# Design review: a nanobody against an XRE family regulator

The starting design was a 123-residue nanobody (VHH) set against a largely helical patch of an XRE family transcriptional regulator from Microbacteriaceae. All structures and binding outcomes described here were computed rather than measured.

Target sequence, possibly one domain of the protein: MTITTAEQWTQYCRMLGENLSTARAARGLSQEQVARAAGLATFTYQKLEKGESNPGSPANPRLHTLVSLALVLNLELATMLPSAALAKA

Starting design: QLQLQESGPGLVKPSETLSLTCTVSGGSVDEDGLLFGWIRQPPGKGLEWIGHIIGAVVTQYNPSLENRVTISVDTSKNQFSLKLSSVTAADTAVYYCARSSLLGFLFGLFSYRGQGTLVTVSS

Backbone model:
């Protein structure tokens, strides 16, 4: 049984959102604080933590956004990105 | 015309707190997605990043200094500050305040710096 590429991407985006949420909580920051530091609207950041961009649409953040979040959260980008999907390539 | 101006005492006694202020004009100290920070150059050495504040909310400090450093913002005066406690002669340096974007910082670019102020730690 093979999950679809769309389902794999949705799962990847949720894992990314969980990584962001965990890193933010570890620093004691609110979603608003992280968003403002990264130059994002608060709603945009909140959707990223849920793995979404629009209702029913998985997130597709730009590289610039990912790098900015990694800096704000004091993470290596490779650590912030879900690693399990990349290991099976 | 963004301008950054350092101010504060040029002479600090050992064990005391070094305190500097940076006044920002031509821009806002609380602008989202920008960082304002402090760097220093000890005599005969290269530039050393001390720390910064991002979007006036998130602070990050050089791990070698973080137990002694506080950076804060006064948005009403459009200023940010450095306090470095328990100074020794090793803290003698030219101190610069600076502004960068997040990407600029990642690539080691502080495009906008003040003129710098010498702080000497001496009895």
């Amino acid at each position: 049984m093979t999950i679809t590429t769309a389902e794999q991407w949705t799962q990847y985006c949720r894992m990314l959102g969980e990584n962001l949420s965990t890193a933010r909580a570890a620093r004691g920051l609110s979603q608003e604080q992280v968003a403002r530091a990264a130059g994002l609207a608060t709603f945009t950041y909140q959707k990223l933590e849920k793995g979404e961009s629009n209702p029913g649409s998985p997130a597709n953040p730009r590289l610039h956004t990912l790098v900015s979040l990694a800096l704000v959260l004091n993470l290596e980008l490779a650590t912030m990105l879900p690693s399990a999907a990349l290991a099976k390539a | 015309q963004l301008q950054l101006q350092e101010s504060g005492p040029g002479l600090v006694k050992p064990s005391e707190t070094l305190s500097l202020t940076c006044t920002v004009s031509g821009g806002s100290v609380d602008e989202d997605g920008l960082l304002f920070g402090w760097i220093r150059q000890p005599p005969g050495k290269g530039l050393e990043w001390i720390g910064h504040i991002i979007g006036a909310v998130v602070t990050q400090y050089n791990p070698s200094l973080e137990n002694r450093v506080t950076i804060s913002v006064d948005t009403s005066k459009n200023q940010f500050s450095l306090k470095l406690s328990s100074v020794t002669a090793a803290d003698t340096a030219v101190y610069y305040c600076a502004r960068s974007s997040l990407l600029g910082f990642l690539f080691g670019l502080f495009s906008y710096r003040g003129q710098g102020t010498l702080v000497t730690v001496s009895s």

Numbering runs sequentially along each chain, not by an antibody scheme, and residues belong to the binder unless marked as the target's.

In CDR1, D32 formed a salt bridge with target R36, whose backbone also hydrogen-bonded to that of G33. In CDR2, I54 lay against target A37, V57 against target Q33, and V58 against target L29 and A37, while Q60 hydrogen-bonded to the backbone of target L71 and V72. In CDR3, L102 covered target A38, S68, L71 and V72, L103 met target H64 and V67, and F105 touched target L71.

## CDR2 positions 57 to 60, with CDR1 and CDR3 sites

The first design combined L34I and Q60N. L34 had no steady contact, while Q60 bonded to the backbone of target L71 and V72. Following these mutations, the binder was predicted to bind more tightly, and it became the baseline. I34 also lacked steady contact, N60 hydrogen-bonded to target R27 and touched target N74, and V58 gained target V72. Neither mutation could be credited alone.

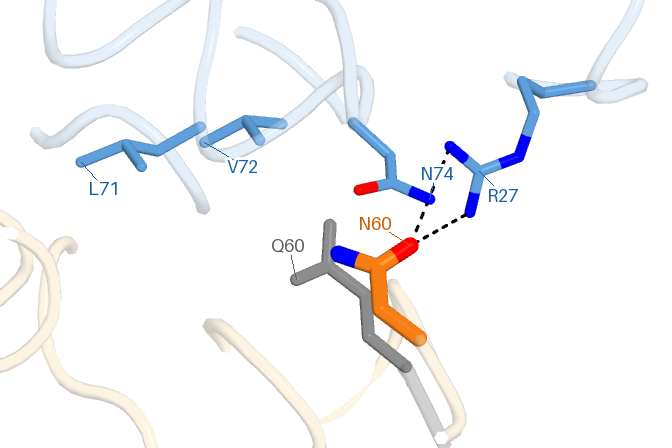
Q60N beside target R27, L71, V72 and N74, with the old side chain gray, the new one orange and target residues blue. Throughout, dashed lines are the polar contacts of just the one model drawn; the description keeps to bonds found in a majority of the models.

V58P replaced a valine that touched target L29, A37 and V72. In the model, it left the binder far worse at binding. P58 kept only target L29. Despite new contacts at V57 and N60, T59 lost its backbone bond to target R27 and L102 lost target V72. Proline's constrained backbone may have distorted this stretch.

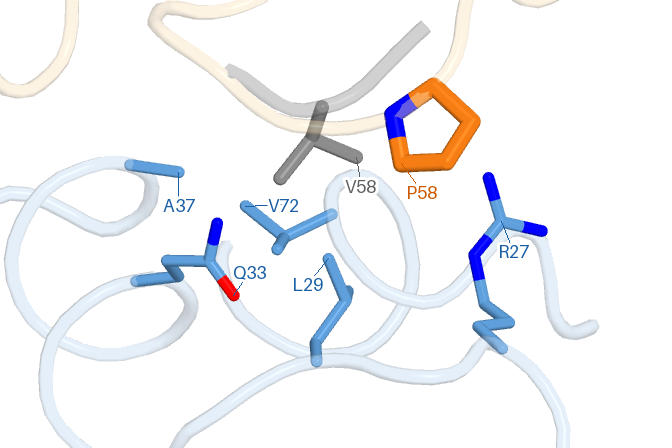
V58P with target R27, L29, Q33, A37 and V72.

T59W changed the residue whose backbone bonded to target R27. In this variant, predicted recognition of the target was poorer than in the baseline. W59 kept that bond and added nothing, so the contacts did not explain the loss.

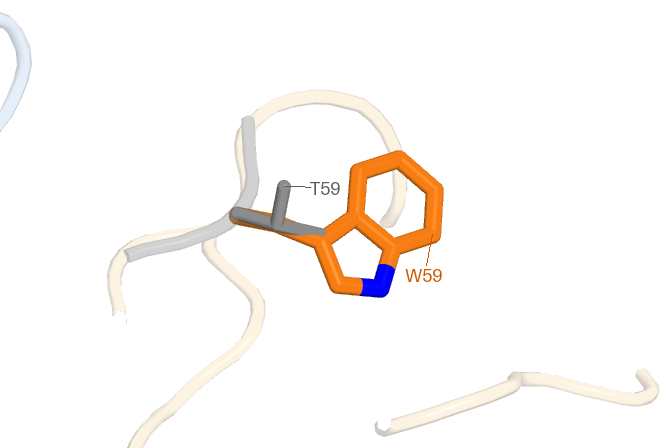
T59W, with no target residue close enough to draw.

V57L and V58F enlarged two valines, the first resting on target Q33 and the second on target L29, A37 and V72. For predicted binding, the pair was a large step backward. The model could not place this binder with confidence. Crowding by phenylalanine was plausible, but its effect could not be separated from the leucine's.

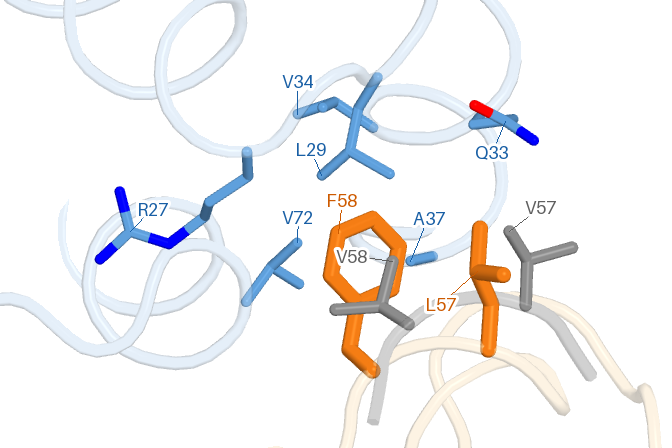
V58F and V57L with target R27, L29, Q33, V34, A37 and V72.

G33A and V57W altered a glycine bonded to the backbone of target R36 and A37 and the valine beside target Q33. Following both, the binder was expected to bind about as tightly as the baseline, which was retained. A33 kept only the bond to target R36. W57 lay against target Q33 and R36 and hydrogen-bonded to the former's backbone. Both changes may have been tolerated, or their effects may have cancelled.

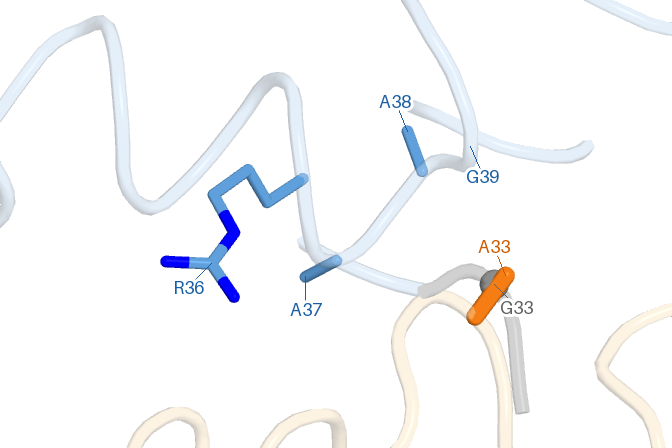
G33A with target R36, A37, A38 and G39.

V58I came with F105G. V58 touched target L29, A37 and V72, whereas F105 only grazed target L71. The modelled binder appeared worse at binding. I58 lost target V72, G105 had no steady contact, and G33 lost its bond to target R36. Either mutation could have shifted the fit.

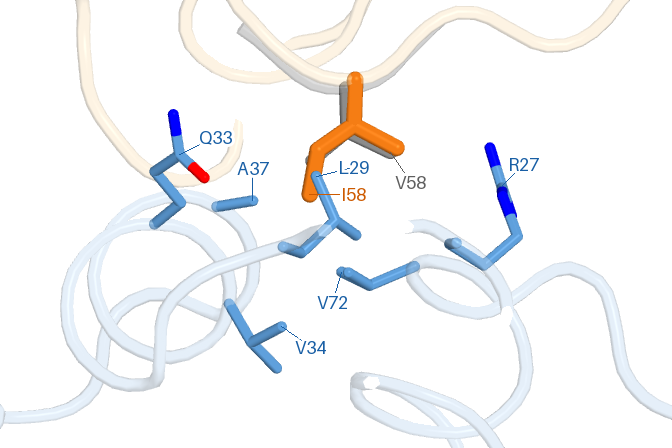
V58I with target R27, L29, Q33, V34, A37 and V72.

## The nonpolar surface around target A37, V67 and V72

G55A added a methyl group to a CDR2 residue with no steady contact. Predicted recognition improved, and this design became the baseline. A55 settled against target A37, and D30 gained a backbone hydrogen bond to target R36. The methyl probably filled a small nonpolar gap, and replacing glycine may also have steadied the loop.

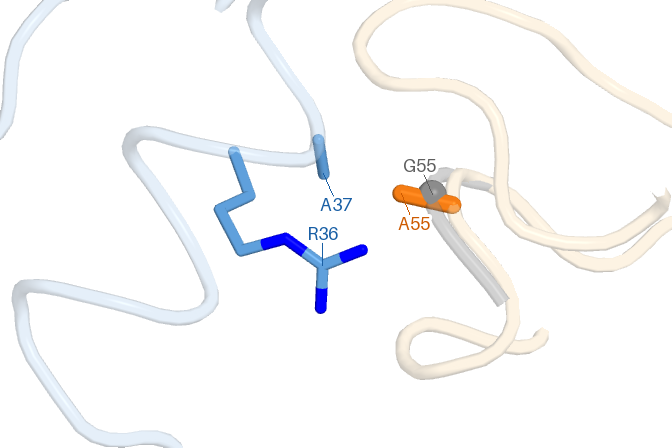
G55A with target R36 and A37.

L103F replaced a CDR3 leucine that, in this baseline, touched target H64. For computed binding it was neither a gain nor a loss, and it was not kept. F103 reached target V67 as well as H64, suggesting room for a ring but little reward for one.

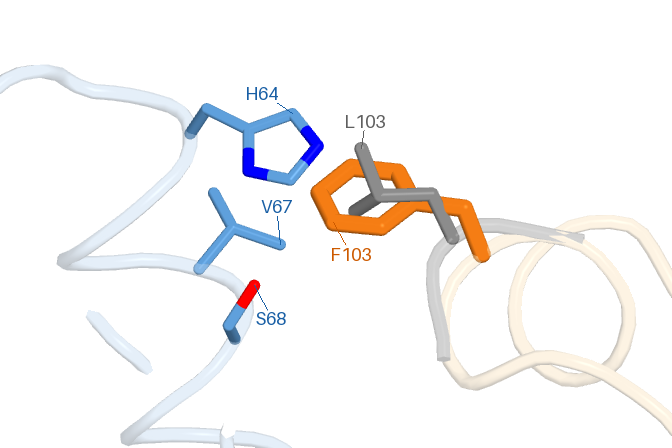
L103F with target H64, V67 and S68.

V58I was then tried alone, at the valine contacting target L29, A37 and V72. The binder was predicted to bind less tightly. I58 touched the same residues, so the contacts gave no explanation, though the extra carbon may have fitted awkwardly in a valine-sized space.

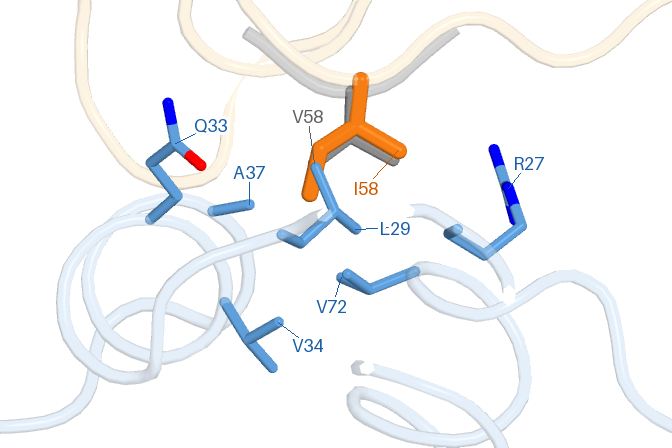
V58I among target R27, L29, Q33, V34, A37 and V72.

## CDR1 and CDR2 at target R36 and A37

G33Q and I54V changed the glycine bonded to the backbone of target R36 and the isoleucine lying on target A37 and V72. In the model, they left the binder far worse at binding. The new glutamine touched target A38 and G39 but lacked the backbone bond, and V54 kept only target A37. V58 also lost target A37, and L102 lost target A38. One or both mutations apparently loosened the central packing.

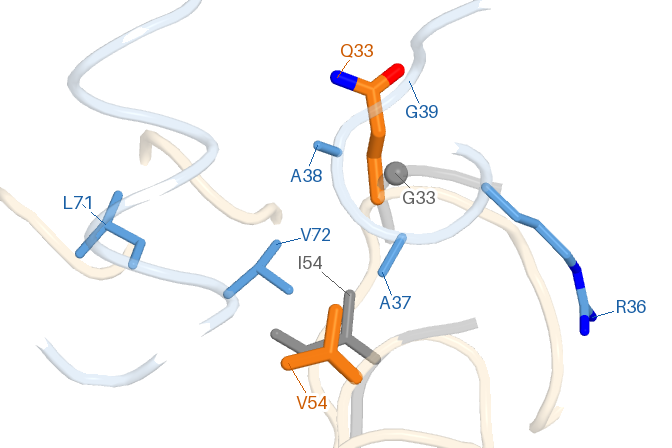
G33Q and I54V with target R36, A37, A38, G39, L71 and V72.

D32Q and V58M replaced the salt-bridge partner of target R36 and the valine on target L29, A37 and V72. Predicted recognition was far poorer than in the baseline. Q32 touched target R36 and G39 and bonded to the backbone of target L40, while D30 took over the salt bridge. M58 exchanged target A37 for target R27. A poor fit for the long methionine would agree with the other designs at 58, but D32Q may have contributed.

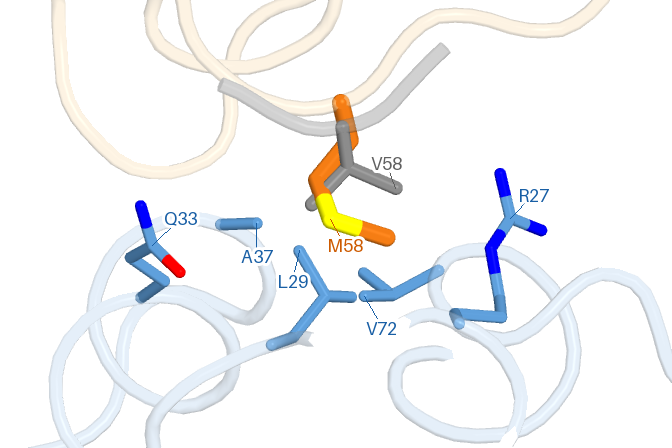
V58M with target R27, L29, Q33, A37 and V72.

I54N put an amide where isoleucine met target A37 and V72. In terms of predicted binding, it was a large step backward. No reliable bound arrangement emerged. The likely cost was burying a polar group against side chains that offer no hydrogen bonds.

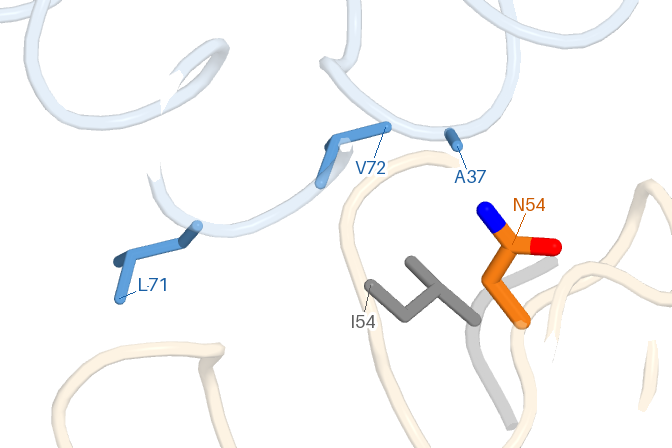
I54N laid onto the earlier design's pose, with target A37, L71 and V72.

## Positions across the three CDRs

G104D introduced a charge at a CDR3 position without steady contact. The binder was expected to bind about as tightly as the baseline, and glycine stayed. D104 found no steady partner either, although F105 came to rest on target L71. The carboxylate probably remained in solvent.

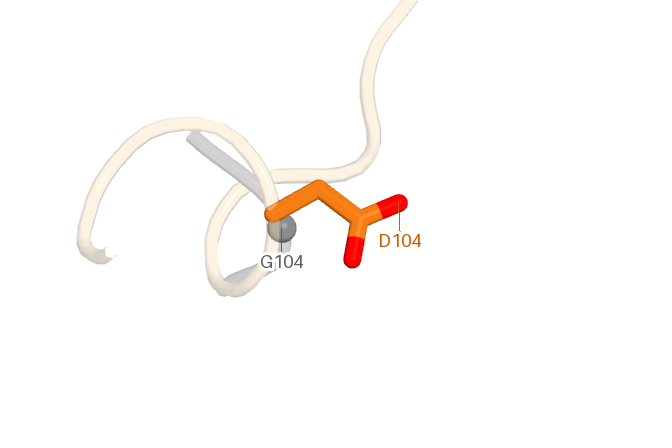
G104D, with no target residue near enough to show.

A55G and V58I removed the methyl touching target A37 and enlarged the valine on target L29, A37 and V72. The modelled binder appeared worse at binding. I58 kept those partners and F105 gained target L71, but position 55 lost its contact and D30 its bond to target R36. Given the earlier single mutations, both changes probably cost something.

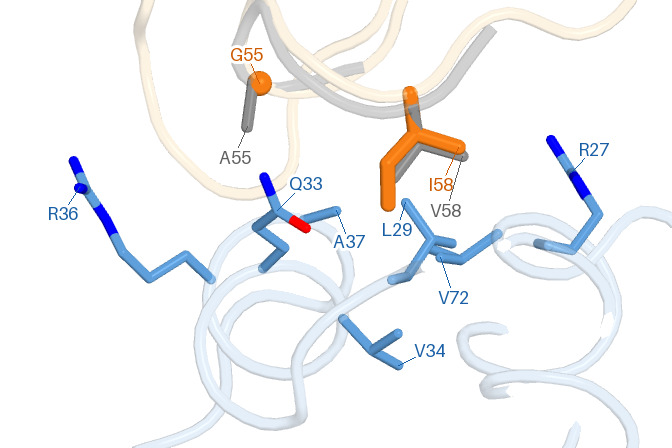
V58I and A55G with target R27, L29, Q33, V34, R36, A37 and V72.

D32N neutralized the aspartate that lay against target R36 in a salt bridge. Predicted recognition was about equal to the baseline's, and D32 was retained. N32 still touched target R36 and hydrogen-bonded to it, and A55 gained a backbone bond to the same arginine. Hydrogen bonding could apparently stand in for the charge pair.

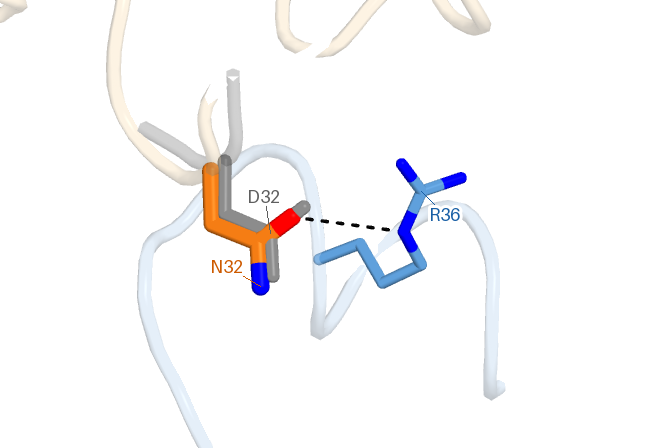
D32N with target R36.

## CDR2 beside target Q33 and L71 to N74

N60F replaced an asparagine that hydrogen-bonded to target R27 and the backbone of target L71, and touched target N74. For computed binding, this was a step backward. F60 lay against target R27, V72 and N74 without hydrogen bonds, and V58 lost target V72. The ring's packing apparently did not repay the lost polar contacts.

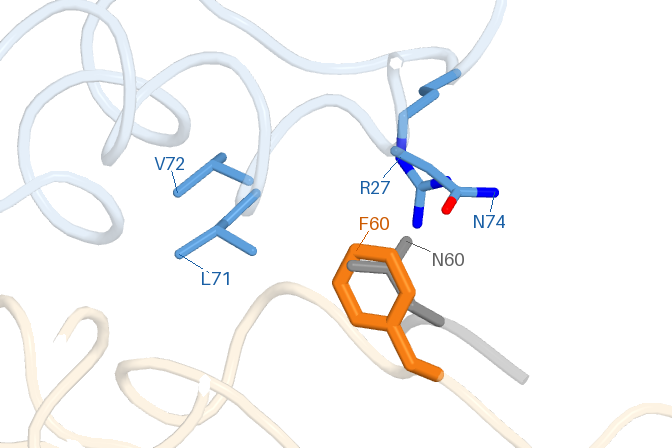
N60F with target R27, L71, V72 and N74.

V57I and N60Q lengthened the valine on target Q33 and the asparagine contacting target R27, L71 and N74. Following both, the binder was predicted to bind more tightly and became the baseline. I57 reached target R36 as well as Q33, Q60 bonded to the backbone of target L71 and V72, and F105 gained target L71. V58 lost target A37 and V72, and T59 its bond to target R27. The gains presumably outweighed these losses, but neither mutation was tested alone.

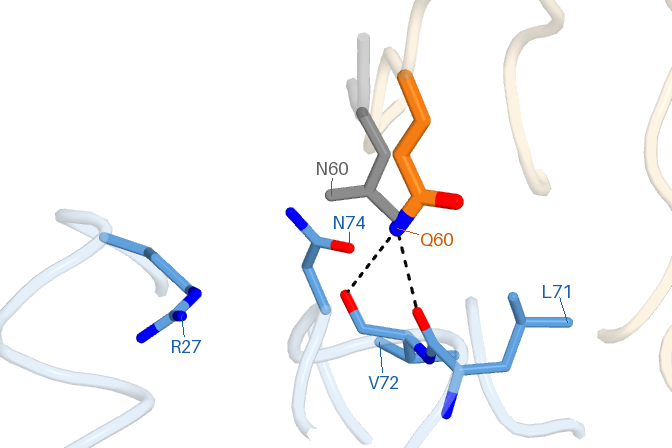
N60Q with target R27, L71, V72 and N74.

## The whole interface

That design was the best overall, with a confidently modelled interface and far better predicted binding than the start. It carried L34I, G55A and V57I, with position 60 back at glutamine. Only G55A had shown a benefit in isolation.

Final design: QLQLQESGPGLVKPSETLSLTCTVSGGSVDEDGILFGWIRQPPGKGLEWIGHIIAAIVTQYNPSLENRVTISVDTSKNQFSLKLSSVTAADTAVYYCARSSLLGFLFGLFSYRGQGTLVTVSS

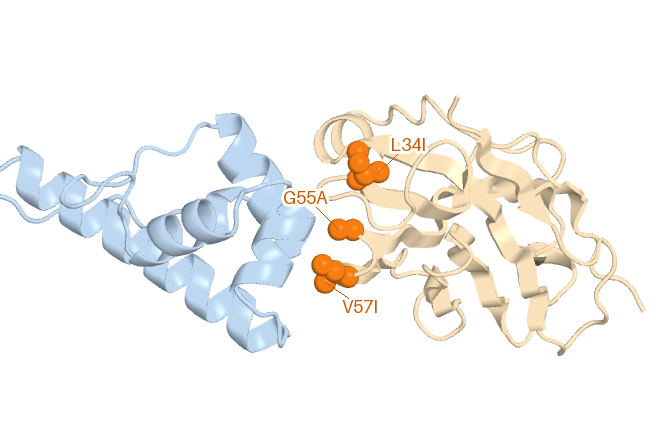
The final complex, with the target pale blue, the binder pale orange and side chains that differ from the start as orange spheres.

The predictions favored a closely fitted aliphatic surface over target L29, A37 and V72, with isoleucine at 54, alanine at 55 and valine at 58. Isoleucine at 57 extended it to target Q33 and R36. L102, which was never mutated, joined L103 and F105 in covering the helix from target H64 to V72.

Around that core, the favored designs kept polar contacts: aspartate or asparagine at 32 for target R36, a backbone bond from a small residue at 33, and an amide at 60 for the backbone around target L71.

The predictions argued against a polar residue at 54, an aromatic ring at 59 or 60, and replacing V58, since every design that changed it fared worse. Extra bulk at 103 and a negative charge at 104 brought no predicted gain.